# Antibody Fv designs against cold shock protein CspA

The target is cold shock protein CspA from Rhodobacterales: MPSGTVKWFNTTKGYGFIEPDEGGKDVFVHISQVERSGLTGLSDNMKVGYELTEGRDGRQMAGDIRPL

The starting Fv, numbered sequentially along each chain: VH: EVQLLESGGGLVQPGGSLRLSCAASGFTIGSYAMSWVRQAPGKGLEWVSAISVGGGSTYYADSVKGRFTISRDNSKNTLYLQMNSLRAEDTAVYYCAKTEVFIDYWGQGTLVTVSS VL: DIQMTQSPSSLSASVGDRVTITCRASQSIYSLLNWYQQKPGKAPKLLIYAADDLESGVPSRFSGSGSGTDFTLTISSLQPEDFATYYCQQDYSMYAVTFGQGTKVEIK

The two are predicted to dock like this:
């Protein structure tokens, strides 16, 4: 299960990024995936589990986001 | 320097087929989501199709689904749009576009005219 | 689908004028709204992402604001190179990418 730390998330703007625990590029987080995960937002520095998923435009993003 | 160069446009009759190419340089096409966006003469922008990072998934606007096929060839660093069963309403300039987080680069476009 | 409505459809302005263009979404899109500039015969160019963040290399006379359903692009002092058509694009719906119909900015 991929995991990481929320680098930042802005609930008003509707997006943010997760810094993966295993390194590599920051993972894009879209508010629609946060909402589908049953959350209202994410806090900076929050530890999370997630899965990589795609938007209909082909972008990779975090989905199935779970607080750890 | 990032460049996207579309080609393969032209005049075609309704019901015909055409294959567009988009040659990329300055980046590896397989590392980004890629899309086609079109613009009918004097009109606004309309999203057509996208292909995911790595090429595992393809997506289409309802207006082209079943008629258009997006693909890419990573060895040639080139994106394609196969257009079948063309209609007059497909007449447009077709742009390829690169997406990292947002669409951040567009090609020059290639004109497709569908007319009897 | 989320419909994006731009206003006005066109405007005439002089160099040095302050120009304001609006974009309204048919439902809340948070601030997931991008602005593109398109000059005649050229491809669109990203100006502003996420409602108010300037893309690298874009002059500071361009600014964006808004959240929810109502968004504004402002050019604080219009320059000759700013005569173009401007499009908003919503980035909230993952099922359909949609653009506004465009606003043409012309020389007075």
């Amino acid at each position: 299960m991929p995991s990481g730390t929320v680098k930042w998330f802005n609930t008003t703007k509707g997006y943010g990024f997760i810094e993966p625990d295993e390194g590599g590029k920051d993972v894009f987080v879209h508010i629609s995936q946060v909402e589908r995960s049953g959350l209202t937002g994410l806090s900076d520095n929050m530890k999370v589990g997630y899965e990589l998923t795609e938007g209909r435009d082909g972008r990779q993003m975090a989905g199935d986001i779970r607080p750890l | 320097e990032v460049q996207l160069l579309e080609s393969g446009g032209g005049l075609v009759q309704p019901g015909g087929s055409l294959r567009l190419s988009c040659a990329a340089s300055g980046f590896t096409i397989g590392s980004y989501a890629m899309s086609w966006v079109r613009q009918a003469p004097g009109k606004g922008l309309e999203w057509v199709s996208a292909i995911s990072v790595g090429g595992g998934s393809t997506y289409y606007a309802d207006s082209v689904k079943g008629r258009f096929t997006i693909s890419r060839d990573n060895s040639k660093n080139t994106l394609y749009l196969q257009m079948n069963s063309l209609r007059a309403e497909d007449t447009a300039v077709y742009y390829c576009a690169k997406t990292e987080v947002f669409i951040d680069y567009w090609g020059q476009g290639t004109l497709v005219t569908v007319s009897s | 689908d989320i419909q994006m409505t731009q206003s006005p459809s066109s405007l005439s302005a002089s160099v040095g004028d302050r120009v304001t263009i609006t974009c309204r979404a048919s439902q809340s899109i948070y601030s997931l709204l991008n602005w593109y500039q398109q000059k005649p015969g050229k491809a669109p160019k990203l100006l502003i992402y996420a409602a108010d963040d300037l893309e690298s290399g874009v002059p500071s006379r361009f600014s964006g604001s808004g959240s929810g359903t109502d968004f504004t692009l402002t050019i604080s002092s219009l320059q000759p190179e700013d005569f173009a058509t401007y499009y908003c694009q919503q980035d909230y719906s993952m099922y359909a990418v949609t653009f506004g119909q465009g606003t043409k900015v012309e020389i007075k």

All structures here are computed models, and the binding outcomes are predictions from them rather than measurements.

Design 1. If light-chain Tyr30Arg + Met94Ile is applied to the starting Fv, our reference, binding is predicted to go down. In CDR-L1, Arg30 trades a hydrogen bond to target Glu35 for a salt bridge but loses the packing on target Gly14, and neighboring Ser31 loses its backbone-to-backbone bonds to target Thr12 and Lys13. In CDR-L3, Ile94 reproduces the methionine's contacts. Suspicion falls on CDR-L1, though the changes are not separated.

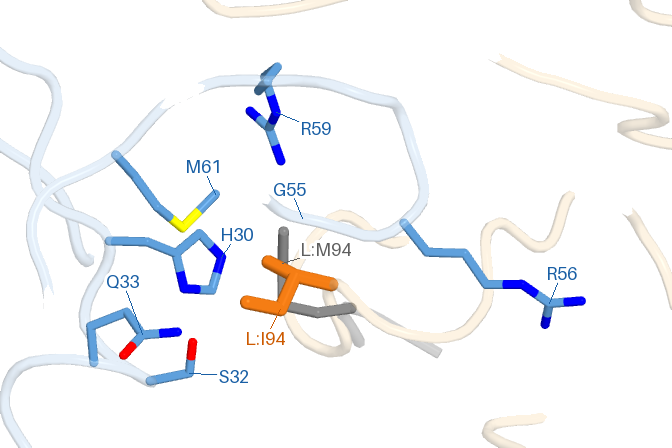
Light-chain Met94Ile (old side chain gray, new orange) among target His30, Gly55, Arg56 and Met61 (blue). Only one of the repeated predictions is pictured each time, with dashes for its possible hydrogen bonds; the text counts only contacts that most of the models share.

Design 2. The heavy-chain Ala50Tyr + Val101Tyr + light-chain Ser31Glu variant loses a great deal of predicted affinity, and no reliable pose emerges. In the reference, Ala50 lies against target Asp57, Val101 against target Phe17 and Phe28, and Ser31 along the target's Thr12–Lys13 backbone. Tyrosines may be too bulky for the heavy-chain sites, but any of these changes could be responsible.

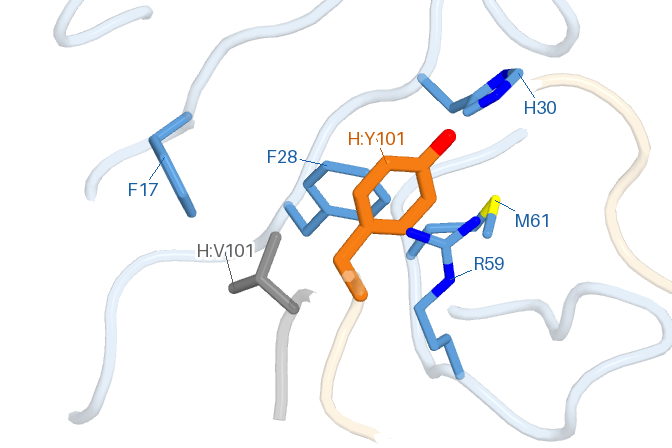
Heavy-chain Val101Tyr, laid onto the earlier design's pose, beside target Phe17, Phe28 and Arg59.

Design 3. For the light-chain Tyr30Arg variant, modeled binding to the target probably deteriorates. The arginine pairs with target Glu35 and reaches the backbone of target Thr11, but no longer covers Gly14. Light-chain Ser31 loses its backbone bond to target Lys13, and light-chain Leu32 comes off target Tyr15. In this setting, the salt bridge apparently fails to pay for a looser CDR-L1.

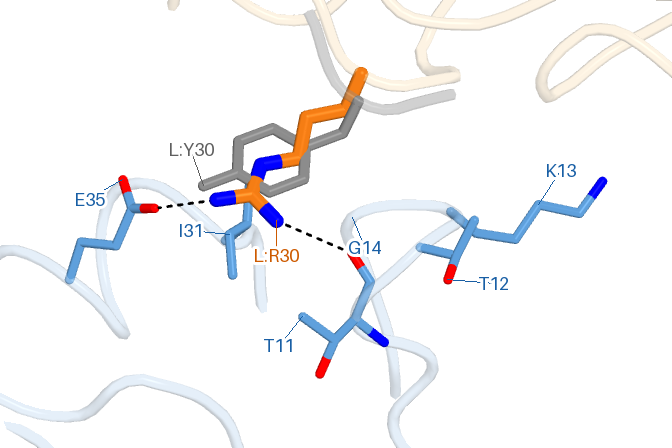
Light-chain Tyr30Arg with target Thr11, Gly14, Ile31 and Glu35.

Design 4. With light-chain Asp53Asn + Tyr92Ile, binding is expected to fall sharply, and the model cannot place the Fv with confidence. Asp53, in CDR-L2, forms a salt bridge with target Lys13 that neutral asparagine cannot. Tyr92, in CDR-L3, rests on target Ile31 and hydrogen-bonds to Glu35, and isoleucine has neither its reach nor its hydroxyl. Either loss could matter.

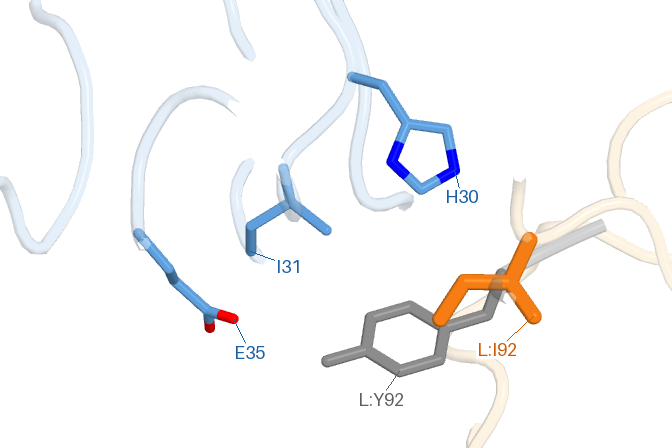
Light-chain Tyr92Ile near target His30, Ile31 and Glu35.

Design 5. The heavy-chain Ser52Lys + light-chain Ala50Glu + Tyr92Leu variant loses much of its computed affinity, again without a trustworthy pose. Ser52 hydrogen-bonds to target Glu54 and sits against Gly58, while light-chain Ala50 lies on target Tyr15 and binds Lys13 through its backbone. The new charges look complementary, but long side chains may not fit such close quarters. The Tyr92 ring is also gone, so the cause stays open.

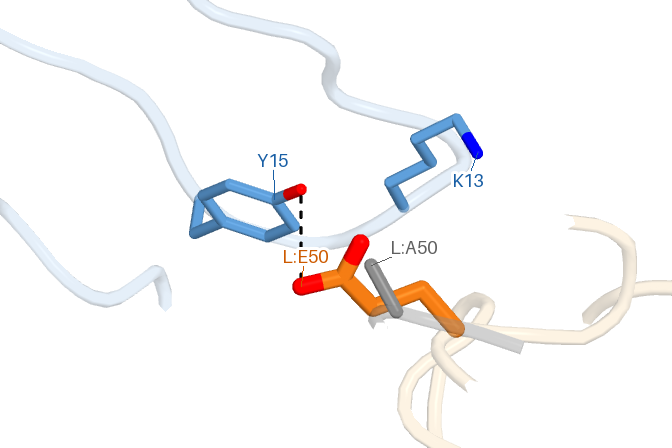
Light-chain Ala50Glu beside target Lys13 and Tyr15.

Design 6. For the heavy-chain Phe102Leu + light-chain Tyr92Leu variant, predicted binding deteriorates, and the pose is uncertain. Leucine replaces the CDR-H3 ring that meets target Tyr15 and the CDR-L3 ring that meets target Ile31. Every design so far that lacks Tyr92 has been hard to place, which suggests it matters, although it never changes alone.

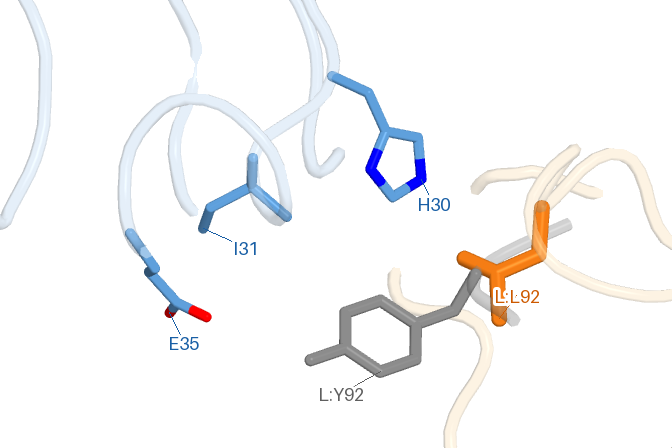
Light-chain Tyr92Leu near target His30, Ile31 and Glu35.

Design 7. If heavy-chain Phe102Trp + light-chain Met94Ile is applied, binding is predicted to go up. Trp102 stays on target Tyr15, plausibly offering it a broader aromatic face. Ile94 keeps the packing on target His30, Gly55 and Met61 and the backbone bond to Arg56. Light-chain Ser31 actually loses its bonds to target Thr12, so the contacts do not readily explain the gain, and neither change can be credited alone. Both go into the new reference.

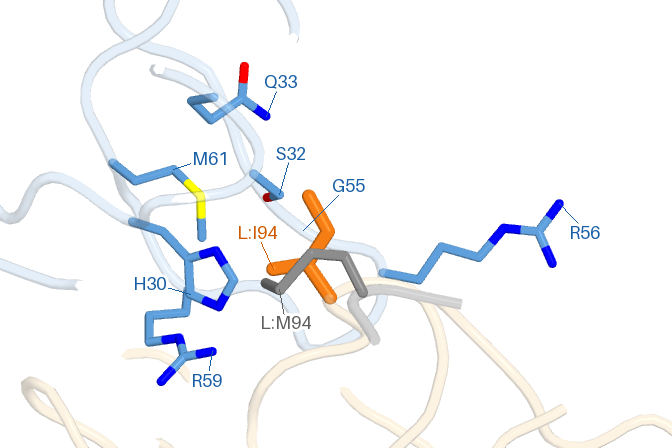
Light-chain Met94Ile with target His30, Gly55, Arg56 and Met61.

Design 8. The light-chain Ser31Met variant gains predicted affinity. Like the serine, Met31 touches target Lys13 and bonds to its backbone, but it also packs against target Thr12. A longer, flexible, nonpolar side chain probably buries more of this target loop without disturbing the backbone pairing. This design becomes the reference.

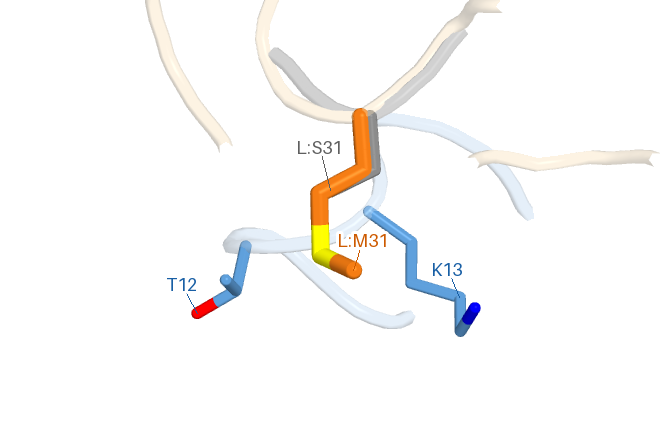
Light-chain Ser31Met against target Thr12 and Lys13.

Design 9. For the light-chain Ile94Asp + Tyr95Phe variant, modeled binding probably persists about unchanged. Asp94 retains only the contact with target Gly55, giving up His30, Met61 and the backbone bond to Arg56. Phe95 still lies on target Arg56 but cannot hydrogen-bond to Arg36. Heavy-chain Ser52 picks up packing on target Glu54, yet the contacts hardly explain why these losses cost so little. The reference stays.

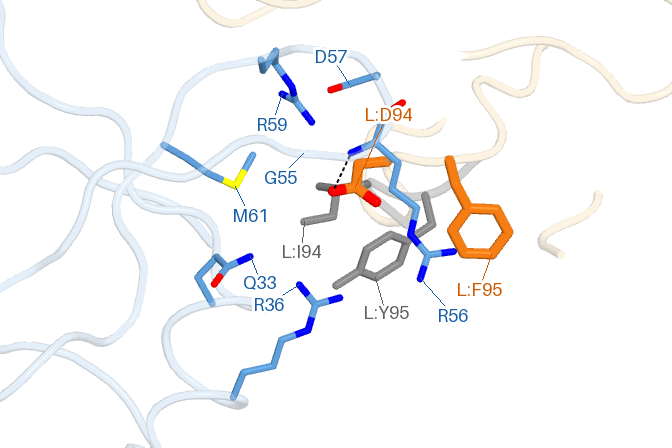
Light-chain Ile94Asp + Tyr95Phe with target Arg36, Gly55, Arg56 and Met61.

Design 10. With heavy-chain Tyr59Pro + light-chain Leu32Arg + Asp91Glu, binding is expected to drop steeply. In CDR-H2, Pro59 loses the tyrosine's hydrogen bond to target Glu54 and its packing on Gly58, and heavy-chain Ser57 lets go of Glu54 too. Arg32 leaves target His30 and brings a positive charge near target Arg59, while Glu91 preserves the salt bridge to that arginine. The lost hold on Glu54 and the charge repulsion are both plausible causes.

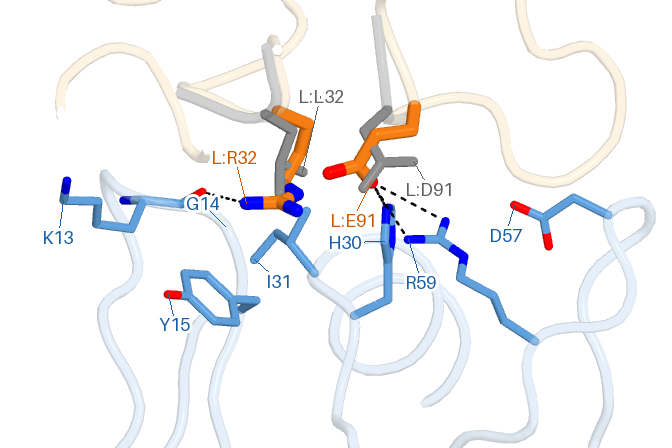
Light-chain Leu32Arg + Asp91Glu with target Tyr15, His30, Asp57 and Arg59.

Design 11. The light-chain Tyr30Phe + Leu32Met + Tyr49Glu variant loses affinity in the prediction. Phe30 keeps the packing but lacks the hydroxyl that bound target Glu35. Met32 exchanges target Tyr15 for Phe28, and framework Glu49 makes no lasting contact where the tyrosine grazed Tyr15. The backbone bond from light-chain Asp91 shifts from target His30 to Arg59. Weaker coverage of Tyr15 and the missing bond to Glu35 may both contribute.

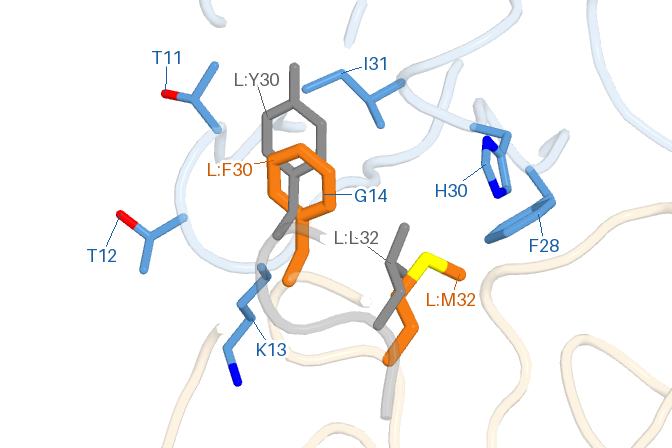
Light-chain Tyr30Phe + Leu32Met with target Gly14, Phe28, His30 and Ile31.

Design 12. For the light-chain Leu32Trp + Asp53Tyr variant, predicted binding deteriorates severely, with no dependable pose. Leu32 nestles among target Gly14, Tyr15 and His30, where an indole may not fit. Tyr53 removes a negative partner of target Lys13, as the asparagine did in design 4. We cannot tell which is more damaging.

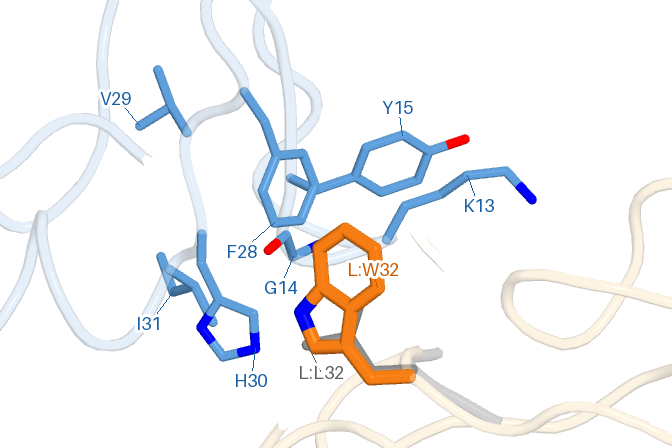
Light-chain Leu32Trp, laid onto the earlier design's pose, among target Gly14, Tyr15 and His30.

Design 13. If heavy-chain Val53Leu + light-chain Tyr95Phe is applied, computed binding stays essentially flat. In CDR-H2, Leu53 packs on target Gln60, which the valine only brushed. Phe95 loses the hydrogen bond to target Arg36 and most of its contact with Arg56. Together with design 9, this suggests that the Tyr95 hydroxyl is dispensable, though compensation is possible. Neither change is kept.

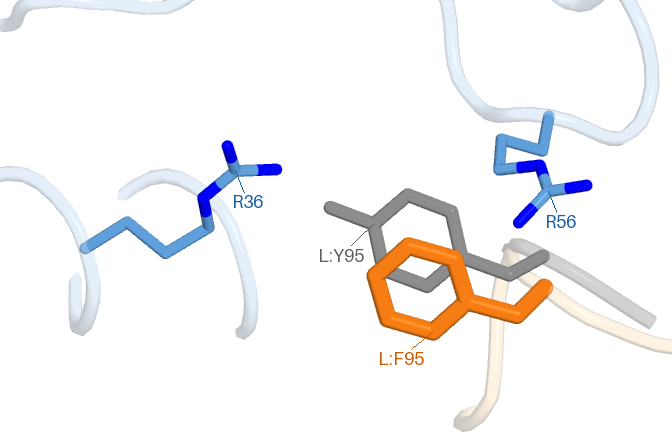
Light-chain Tyr95Phe beside target Arg36 and Arg56.

Design 14. The heavy-chain Ala50Glu variant loses predicted affinity by a wide margin. Where the alanine's methyl group touched target Asp57, a carboxylate now faces another carboxylate. Heavy-chain Ala33 comes off target Gly58, heavy-chain Tyr59 loses its bond to target Glu54, and light-chain Tyr92 loses a backbone bond to target His30. Repulsion and added bulk probably pry this region apart, and bulk would also fit the tyrosine in design 2.

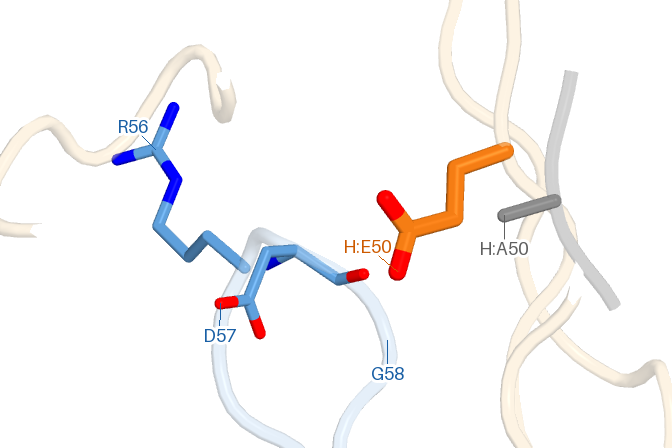
Heavy-chain Ala50Glu next to target Arg56, Asp57 and Gly58.

Design 15. For the light-chain Tyr30Arg variant of the current reference, modeled binding probably remains about the same. As in design 3, the arginine gives up target Gly14, pairs with Glu35 and reaches the Thr11 backbone. This time its neighbors keep their contacts, perhaps because Met31 steadies the loop, though the background also differs elsewhere. The reference is unchanged.

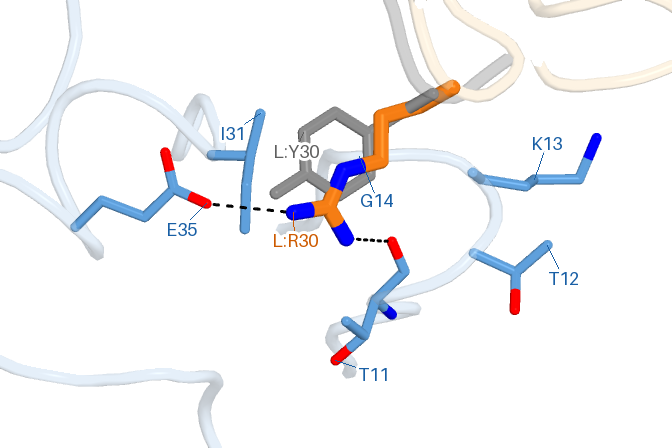
Light-chain Tyr30Arg with target Thr11, Gly14, Ile31 and Glu35.

Design 16. With light-chain Tyr30Arg + Ser93Asp + Tyr95Asp, binding is predicted to go up. Arg30 behaves as before, and Asp93, like the serine, has no stable target contact. Asp95 turns the hydrogen bond to target Arg36 into a salt bridge and adds hydrogen bonds with Arg56. Light-chain Ile94 gains packing on target Gln33, and light-chain Met31 a backbone bond to target Thr12. Since Arg30 alone was neutral, an acid between the target arginines is the likeliest explanation, but Asp95 is not isolated. All three changes are kept.

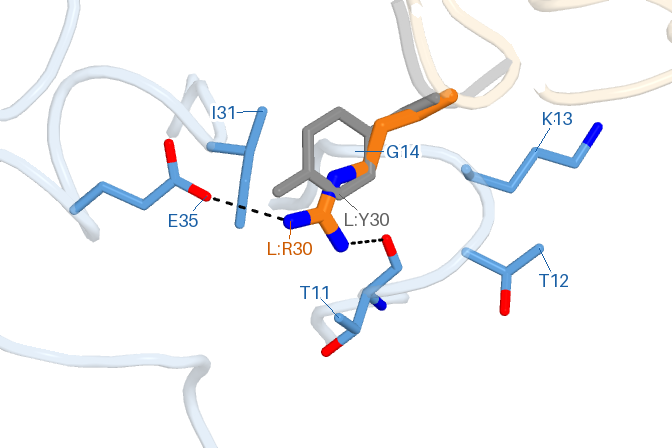
Light-chain Tyr30Arg near target Thr11, Ile31 and Glu35.

Design 16 is the best overall, with a confidently modeled interface and predicted binding far better than the starting Fv's. It carries heavy-chain Phe102Trp and light-chain Tyr30Arg + Ser31Met + Ser93Asp + Met94Ile + Tyr95Asp.

Its sequence is: VH: EVQLLESGGGLVQPGGSLRLSCAASGFTIGSYAMSWVRQAPGKGLEWVSAISVGGGSTYYADSVKGRFTISRDNSKNTLYLQMNSLRAEDTAVYYCAKTEVWIDYWGQGTLVTVSS VL: DIQMTQSPSSLSASVGDRVTITCRASQSIRMLLNWYQQKPGKAPKLLIYAADDLESGVPSRFSGSGSGTDFTLTISSLQPEDFATYYCQQDYDIDAVTFGQGTKVEIK

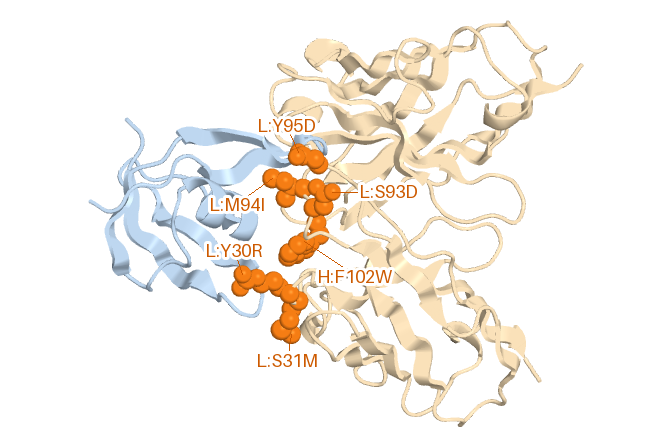
The final complex, with the target pale blue, the Fv pale orange and side chains that differ from the start as orange spheres.

The predictions favor nonpolar cover for the target's aromatic face: a large aromatic at heavy-chain 102 on Tyr15, heavy-chain Val101 on Phe17 and Phe28, and light-chain Leu32 between Tyr15 and His30. They also favor methionine at light-chain 31 along target Thr12 and Lys13, the only gain traced to a single change, and keeping light-chain Tyr92 on target Ile31.

Around that face, they favor acids opposite the target's basic residues: light-chain Asp52 and Asp53 at Lys13, Asp91 at Arg59 and Asp95 at Arg36 and Arg56, with heavy-chain Glu100 at Lys25. Target Glu54 is held by hydrogen bonds from heavy-chain Ser57 and Tyr59. Target Glu35 accepts tyrosine or, in the later background, arginine at light-chain 30, and light-chain 94 appears tolerant.

The clearest thing to avoid is an acid at heavy-chain 50, where a small, neutral residue suits target Asp57. Bulk or positive charge at light-chain 32, loss of light-chain Asp53 or Tyr92, and proline at heavy-chain 59 also look unfavorable, though each was seen only alongside other changes.